A leucine on a helix of riboflavin kinase from Devosia riboflavina offers an antibody a hydrophobic foothold amid charged side chains. Here an antibody Fv directed at this site is changed step by step, and each variant is compared with the running best. Every structure and binding outcome below is computed, not measured.

Target sequence: MGIRLSGCVIHGDKRGRKLGFPTANLSIAPGVELPPDGVYSCIVWLPGQTTHHGATASVGNNPTFDDVKERRVEIYIHDFDGTLYGHELNICLLTRLRDMRRFSGLDDLTGQTERDVAQSRAMLAHHALTGLLP

Starting Fv: VH: QVQLVQSGAEVKKPGASVKVSCKASGYTFTDYYMNWMRQAPGQGLEWMGWINPDSGGTTYADKFQGRVTFTLDTSISTAYMELSRLRSDDTAVYYCARDYDYEGYFDYWGQGTLVTVSS VL: DVVMTQSPLSLPVTLGQPASISCRSSQSLLHRSGKTYLHWYLQKPGQSPQLLIYLGSNRASGVPDRFSGSGSGTDFTLKISRVEAEDVGVYYCMQALQWPYTFGQGTKLEIK

Backbone model:
């Protein structure tokens, strides 16, 4: 079922909060193969929990910032408003919703994000995901 | 205290490239987008784009697309702007400025870097 | 691109008098969140710009309360209740709703 990944939240998720979509950035270990770039419906397990949350993830090729290449996944956890910095998350990428694209401004970005989240929620509601474990 | 310190003035010939640095201190570098603006002598301000130091993602104003590149060195909390194929109308003071949350309000600016393009 | 139009472009003021600067956008700056993405900056002679007002009406940290911003939609005003010598410089409005961000032409405030 989907593509399983784990990573540490390397940045706070407060940036998108004022726009209604706080995200966490996950550092993915070198050598782990990521799926094609795009926006995904996914599920996530918080540290120490066996129940999952619905989420919407953005997978992209990010440039390295240091001598070591880092890959990052941005994730918006549905109905969650907490701090995850420094925690490890387990996620499962399920359905690819769309390609990455450019935006013309905040209205365009916000509108697309709302549609992505709505599509993610709808996909998760149609699948029997109850009882899935990390 | 937050500071953005830019590299010194540059004189370039048409067709050359310039790379301006912006070194940040006094805050967590990866928490803030870095924006670049320019101001031609006696003129107003023009936004060139931003880089997200967390993801490395960039947005360039269409006018500069294909000529400008934003890069980072997070190990020294420094952002770079490189503008290529310089023309005389690229003569300007170039500014970096930070932005917390996509809202486009720049609470701290670098001191500016004069780039002069002349034959 | 969103066009930002300031008036007046030159504003000579006597010390202690009020001043008012107008800014109009070619399209609404109201975001669906209810926020208005209009900011004001001051560039004092020989200095970098500094933030005065963000999101239409909020004063940035350290900005005196004689500065106020108002307006919504496409029509915005920066007011200075009593001009002081340190207020000299060029005032810019900027929209941050659409990309590219765009500035007004600037209003040069001078003491006469």
């Amino acid at each position: 079922m989907g593509i399983r990944l784990s990573g540490c939240v390397i940045h706070g998720d407060k940036r998108g909060r004022k726009l209604g979509f706080p995200t966490a950035n996950l550092s993915i270990a070198p050598g782990v193969e990521l799926p094609p770039d795009g926006v995904y419906s996914c599920i996530v397990w918080l540290p120490g929990q066996t129940t999952h949350h619905g989420a919407t993830a953005s997978v992209g090729n990010n440039p390295t910032f240091d001598d070591v290449k880092e890959r990052r996944v941005e994730i918006y956890i549905h109905d969650f408003d907490g701090t995850l910095y420094g925690h490890e998350l387990n996620i499962c990428l399920l359905t690819r919703l769309r390609d990455m694209r450019r935006f013309s401004g905040l209205d365009d970005l916000t509108g697309q994000t709302e549609r992505d989240v709505a599509q993610s929620r709808a996909m998760l509601a149609h699948h029997a995901l109850t009882g899935l474990l990390p | 205290q937050v500071q953005l310190v830019q590299s010194g003035a540059e004189v370039k010939k048409p067709g050359a490239s310039v790379k301006v640095s912006c070194k940040a201190s006094g805050y967590t570098f990866t928490d803030y987008y870095m924006n670049w603006m320019r101001q031609a002598p006696g003129q107003g301000l023009e936004w060139m784009g931003w880089i997200n130091p967390d993801s490395g993602g960039t947005t360039y104003a269409d006018k500069f697309q294909g000529r400008v590149t934003f890069t980072l060195d997070t190990s020294i909390s420094t952002a770079y702007m490189e503008l290529s194929r310089l023309r005389s109308d690229d003569t300007a003071v170039y500014y970096c400025a930070r932005d917390y949350d996509y809202e486009g309000y720049f609470d701290y600016w670098g001191q500016g870097t004069l780039v002069t393009v002349s034959s | 691109d969103v066009v930002m139009t300031q008036s007046p472009l030159s504003l000579p003021v006597t010390l202690g008098q009020p001043a008012s600067i107008s800014c109009r956008s070619s399209q609404s700056l109201l975001h669906r969140s209810g926020k208005t993405y209009l900011h004001w900056y001051l560039q004092k002679p020989g200095q970098s710009p500094q933030l005065l007002i963000y999101l239409g009406s909020n004063r940035a940290s350290g900005v005196p309360d004689r500065f106020s911003g108002s307006g919504s939609g496409t029509d915005f005003t920066l007011k200075i209740s009593r001009v002081e010598a340190e207020d000299v410089g060029v005032y810019y409005c900027m929209q941050a709703l659409q990309w590219p961000y765009t500035f007004g032409q600037g209003t040069k405030l001078e003491i006469k």

Antibody residues are marked HC (heavy chain) or LC (light chain), and numbering runs sequentially along each chain. At the start, LC His31, LC Tyr37, LC Leu97 and HC Tyr102 gather around that leucine, target Leu106. LC Trp99 forms a backbone hydrogen bond with target Ser104, while the HC loops meet target Arg15 and Lys18.

## Step 1: HC Y33W, D99E and Y100G

The HC Y33W/D99E/Y100G variant is predicted to bind more weakly than the starting design, which is kept. HC Trp33 rests against target Arg15 as the tyrosine does, HC Glu99 finds no steady partner, and HC Gly100 gives up a glancing contact with target Lys14 and Arg15. HC Tyr102 also leaves target Leu19, Leu106 and Leu109. No single change can be blamed.

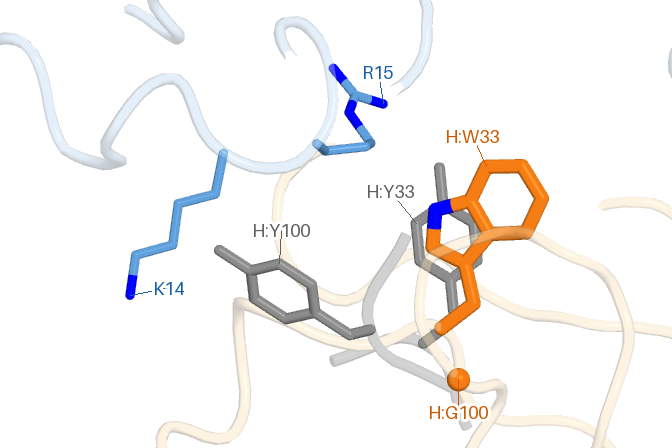
HC Y33W and Y100G near target Lys14 and Arg15, with old side chains gray, new ones orange and target residues blue. The close-ups each come from a single predicted structure, whose polar contacts are dashed; the discussion ignores those that don't recur across predictions.

## Step 2: HC D99E, Y100G and Y102W

HC D99E/Y100G/Y102W is predicted to preserve affinity, and is not adopted. HC Trp102 lies against target Lys14 and Arg15 instead of the leucines, so losing the leucine contacts need not be costly. The comparison casts suspicion on HC Y33W in step 1, although HC Trp102 may be compensating here.

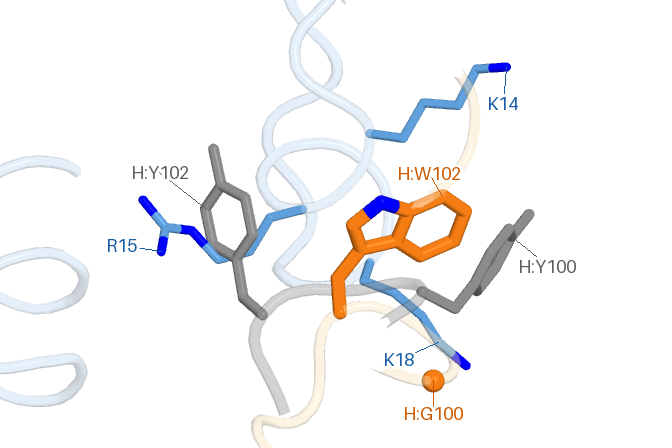
HC Y102W and Y100G near target Lys14, Arg15 and Lys18, with the old binder overlaid on the new pose.

## Step 3: HC N52Y and S55E, LC S33Y

Incorporating HC N52Y, HC S55E and LC S33Y is expected to boost affinity, giving a new running best. Whereas LC Ser33 has no steady partner, the longer tyrosine reaches target Leu19, Thr110 and Glu114, hydrogen bonding to the last.

The pose shifts. HC Tyr52 trades a hydrogen bond to target Arg15 for contact with target Phe65. HC Glu55 hydrogen bonds to target Asn25 and leans on target Arg72, though it approaches the like charges of target Asp13 and Glu74. This step alone cannot apportion the credit.

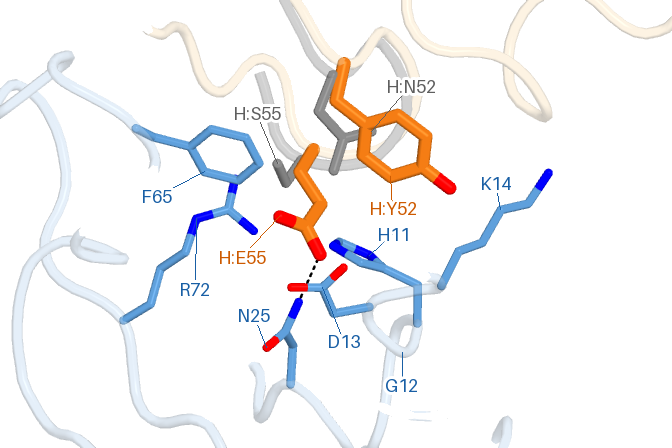
HC S55E and N52Y near target Asp13, Asn25, Phe65 and Arg72, with the old binder overlaid on the new pose.

## Step 4: LC R32Q

When its binding is modelled, the LC R32Q variant holds the target about as strongly as the running best, which stands. Glutamine forfeits salt bridges with target Asp107 and Glu114 but has hydrogen bonds to both, and HC Tyr33 and HC Trp50 gain contacts. A positive charge here therefore seems dispensable.

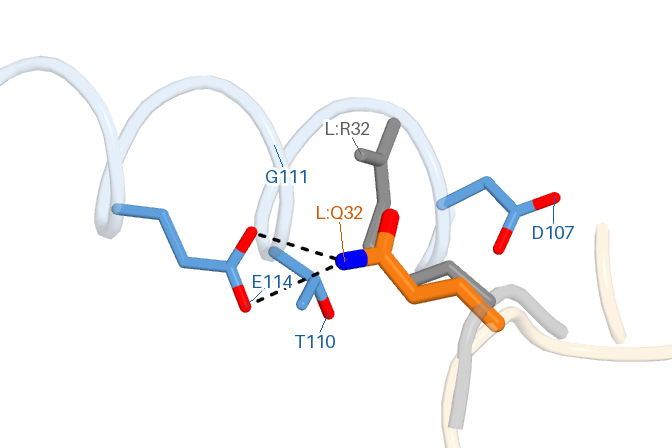
LC R32Q beside target Asp107, Thr110, Gly111 and Glu114.

## Step 5: HC Y52H, D99E and Y100D

The HC Y52H/D99E/Y100D variant is expected to bind on par with the running best, and is set aside. HC Asp100 forms a salt bridge with target Lys18, but HC Asp101 loses its own, so one acid apparently just replaces another. HC His52 leaves target Phe65 and only grazes target Lys14, while HC Glu99 remains unengaged.

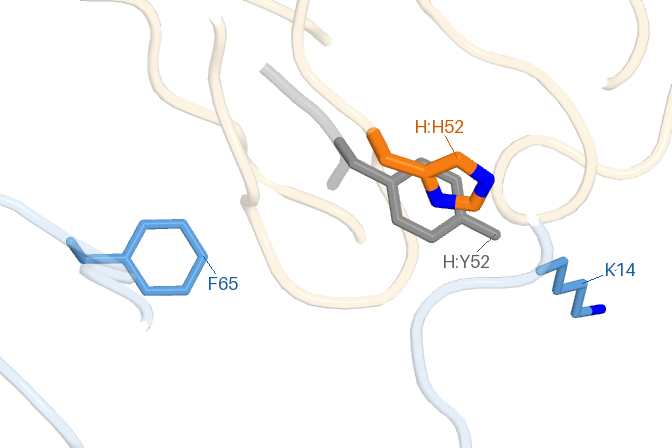
HC Y52H with target Lys14 and Phe65.

## Step 6: HC G56R, LC Y33M and W99S

HC G56R with LC Y33M and W99S is predicted to reduce affinity greatly, and is discarded. The variant cannot be placed reliably on the target, so only the old contacts offer clues. LC Trp99 covers target Thr64 and Phe103 through Gly105, and LC Tyr33 spans target Leu19, Thr110 and Glu114. Removing both rings plausibly strips away much of the packing, but the new arginine may also contribute.

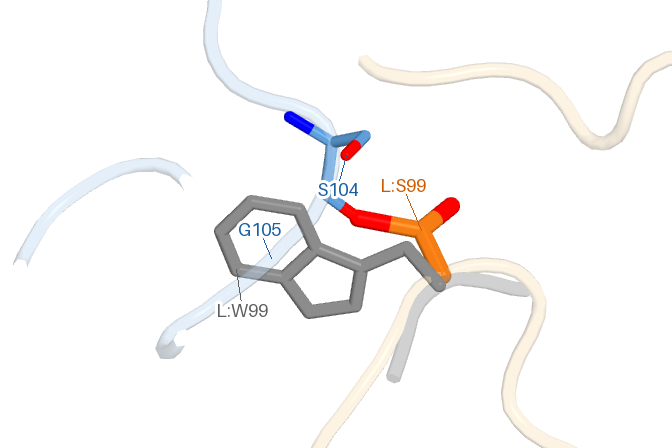
LC W99S near target Ser104 and Gly105, with the old binder overlaid on the new pose.

## Step 7: HC Y52H, D99E and Y100G

Incorporating HC Y52H, D99E and Y100G is predicted to boost affinity, and all are carried forward. None of the new residues touches the target steadily, so contacts do not explain the gain. This variant differs from that of step 5 only at HC position 100, where glycine thus outperforms aspartate, perhaps by freeing the loop backbone or easing the crowding of acidic groups.

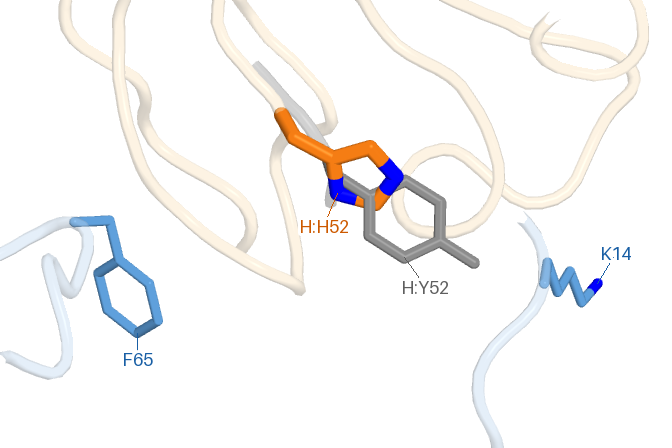
HC Y52H alongside target Lys14 and Phe65.

## Step 8: HC H52Y and D62Q

Assessed for target binding, the HC H52Y/D62Q variant is predicted to match the running best, which stays. HC Tyr52 meets target Asp13 and Phe65, while HC position 62 has no steady partner before or after. Added contact does not necessarily improve a design.

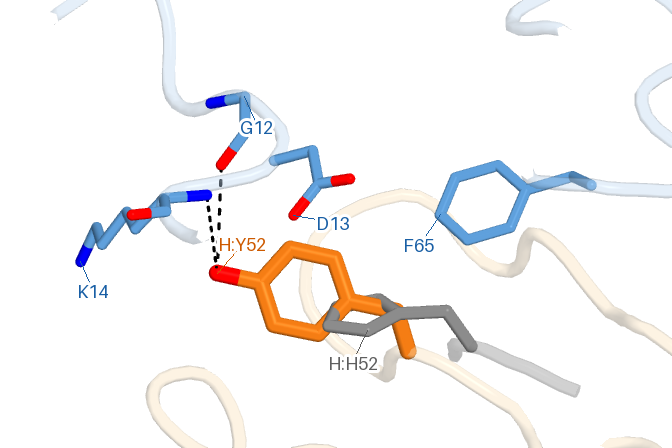
HC H52Y near target Gly12, Asp13, Lys14 and Phe65.

## Step 9: LC Y33S

The LC Y33S variant is expected to show weaker binding than the running best, so the tyrosine stays. Serine loses the packing against target Leu19, Thr110 and Glu114 and the hydrogen bond to that glutamate. Neighboring LC His31 and LC Arg32 lose contacts too. This reversal isolates one change from step 3 and shows that it matters, probably because the ring fills space while its hydroxyl reaches the carboxylate.

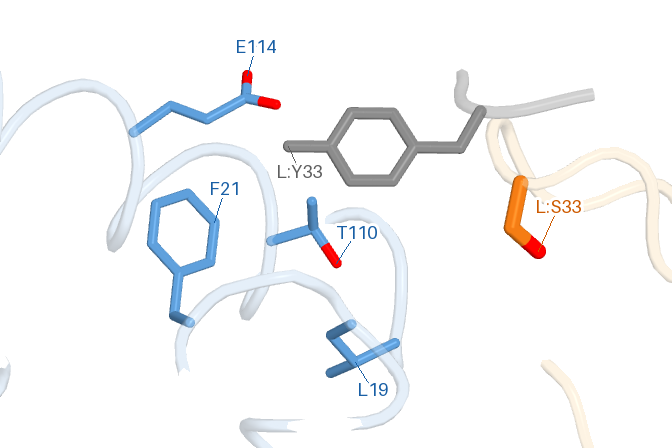
LC Y33S among target Leu19, Phe21, Thr110 and Glu114.

## Step 10: HC N35H and D62Q

HC N35H/D62Q, compared with the running best, is predicted to reduce affinity and is dropped. Neither position contacts the target steadily before or after, yet HC Tyr33 and HC Tyr102 lose interactions with target Arg15 as other contacts rearrange. Since HC D62Q appears harmless in step 8, the bulkier HC His35 is the likelier cause, perhaps by displacing nearby loops.

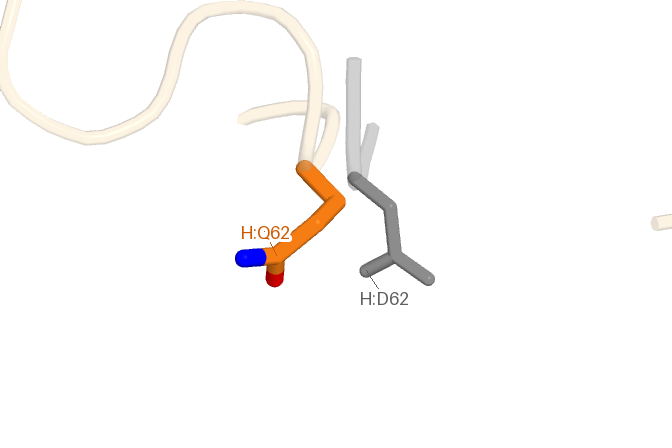
HC D62Q, with no target residue close enough to draw.

## Step 11: HC T30D and G56S, LC Q98Y

Incorporating HC T30D, HC G56S and LC Q98Y is expected to raise affinity, and this variant becomes the running best. HC Ser56 reaches target Arg72, which the glycine does not, and LC Tyr98 settles against target Ser104, which the glutamine only brushes. HC position 30 remains without a steady partner. The new packing may explain the gain, though no change is isolated.

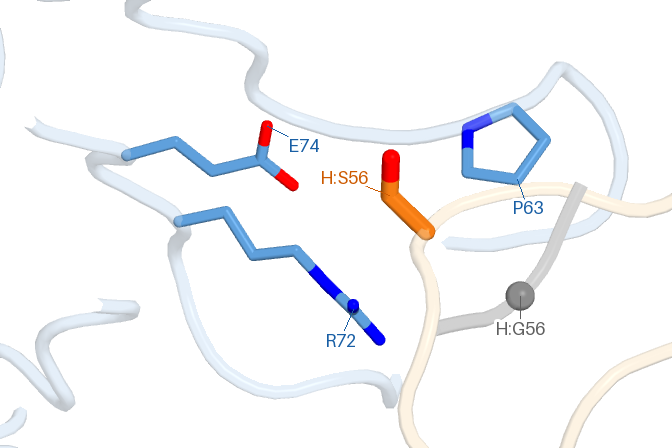
HC G56S near target Pro63, Arg72 and Glu74.

## Step 12: HC Y102E, LC R32S

In modelled binding, the variant with HC Y102E and LC R32S falls short of the running best and is rejected. HC Glu102 still lies against target Lys14 and Arg15, but HC Glu103 loses its salt bridge with target Lys18. LC Ser32 hydrogen bonds to target Asp107 yet, unlike arginine or glutamine, misses target Thr110 and Glu114. Either loss could be responsible.

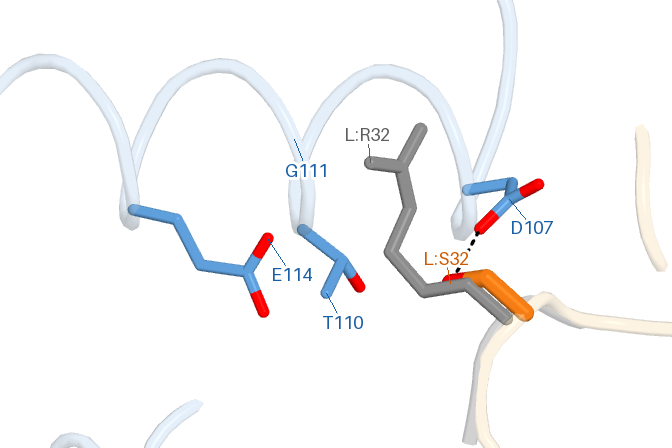
LC R32S beside target Asp107, Thr110, Gly111 and Glu114.

## Step 13: HC H52N and T59Y

The HC H52N/T59Y variant is expected to bind slightly more weakly than the running best, which is retained. Neither position engages the target steadily in either design. LC Trp99 loses contact with target Leu106 and Leu109, suggesting a small indirect effect.

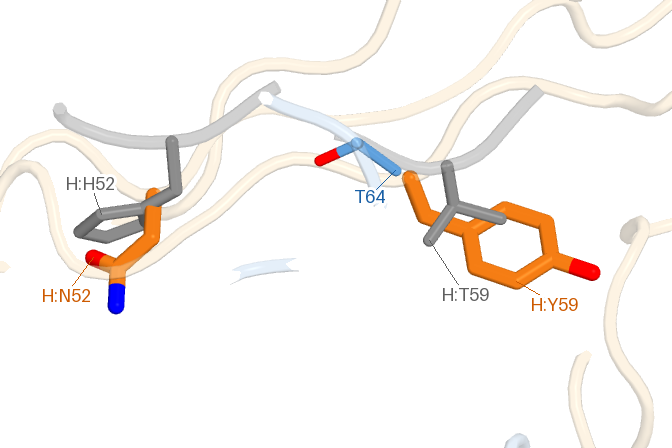
HC T59Y and H52N near target Thr64.

## Step 14: HC D30T and H52Q

HC D30T/H52Q is predicted to preserve affinity, leaving the running best unchanged. HC Thr30 gains a backbone hydrogen bond to target Lys14, while HC Gln52, like the histidine, has no steady partner. This suggests that HC Asp30 is not essential to the gain in step 11.

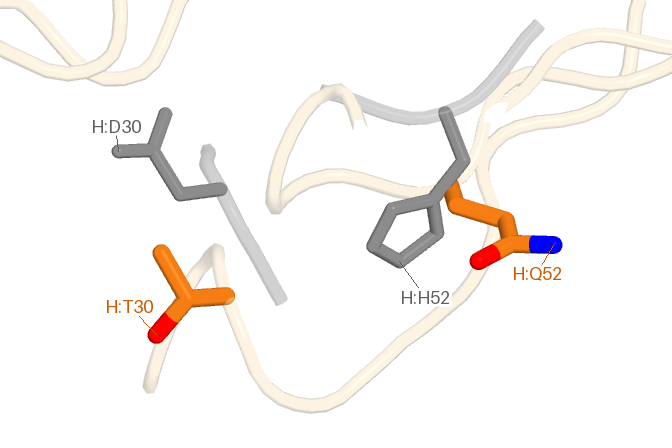
HC D30T and H52Q, with no target residue close enough to draw.

## What the target favors

The best design overall comes from step 11. It carries HC T30D, N52H, S55E, G56S, D99E and Y100G with LC S33Y and Q98Y. Its interface is confidently modelled, and its predicted binding is far better than that of the starting design.

Final Fv: VH: QVQLVQSGAEVKKPGASVKVSCKASGYTFDDYYMNWMRQAPGQGLEWMGWIHPDESGTTYADKFQGRVTFTLDTSISTAYMELSRLRSDDTAVYYCAREGDYEGYFDYWGQGTLVTVSS VL: DVVMTQSPLSLPVTLGQPASISCRSSQSLLHRYGKTYLHWYLQKPGQSPQLLIYLGSNRASGVPDRFSGSGSGTDFTLKISRVEAEDVGVYYCMQALYWPYTFGQGTKLEIK

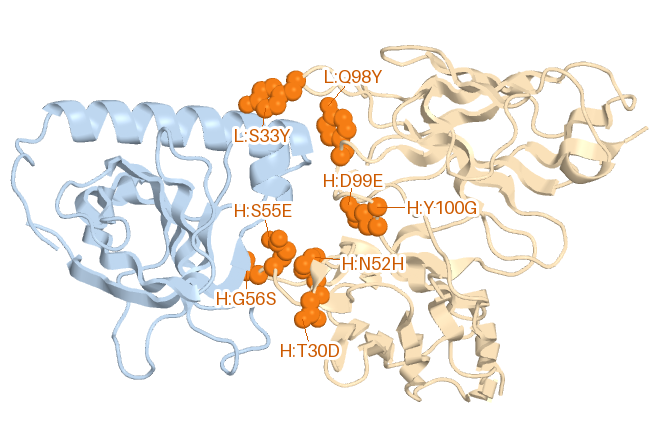
The final complex, with the target pale blue, the binder pale orange and side chains that differ from the start as orange spheres.

The predictions favor aromatic LC side chains around target residues 103 to 114. The evidence is clearest for LC Tyr33, which combines packing with a hydrogen bond to target Glu114. LC His31, LC Tyr37 and LC Trp99 surround target Leu106, supported by backbone hydrogen bonds from LC Leu97 and LC Trp99. LC position 32 appears to suit a long polar residue, either arginine or glutamine.

Opposite the target's basic patch, the favored design pairs HC Asp31 with target Lys14, and HC Asp101 and HC Glu103 with target Lys18. Glycine is preferred to another acid at HC position 100. HC Ser56 and LC Tyr98 are favored as part of a group, while HC positions 30 and 52 seem tolerant.

The predictions argue against shrinking LC Tyr33 to serine. Less certainly, because the changes come in groups, they also discourage losing the LC Trp99 ring, enlarging HC positions 33 or 35, and combining HC Glu102 with LC Ser32.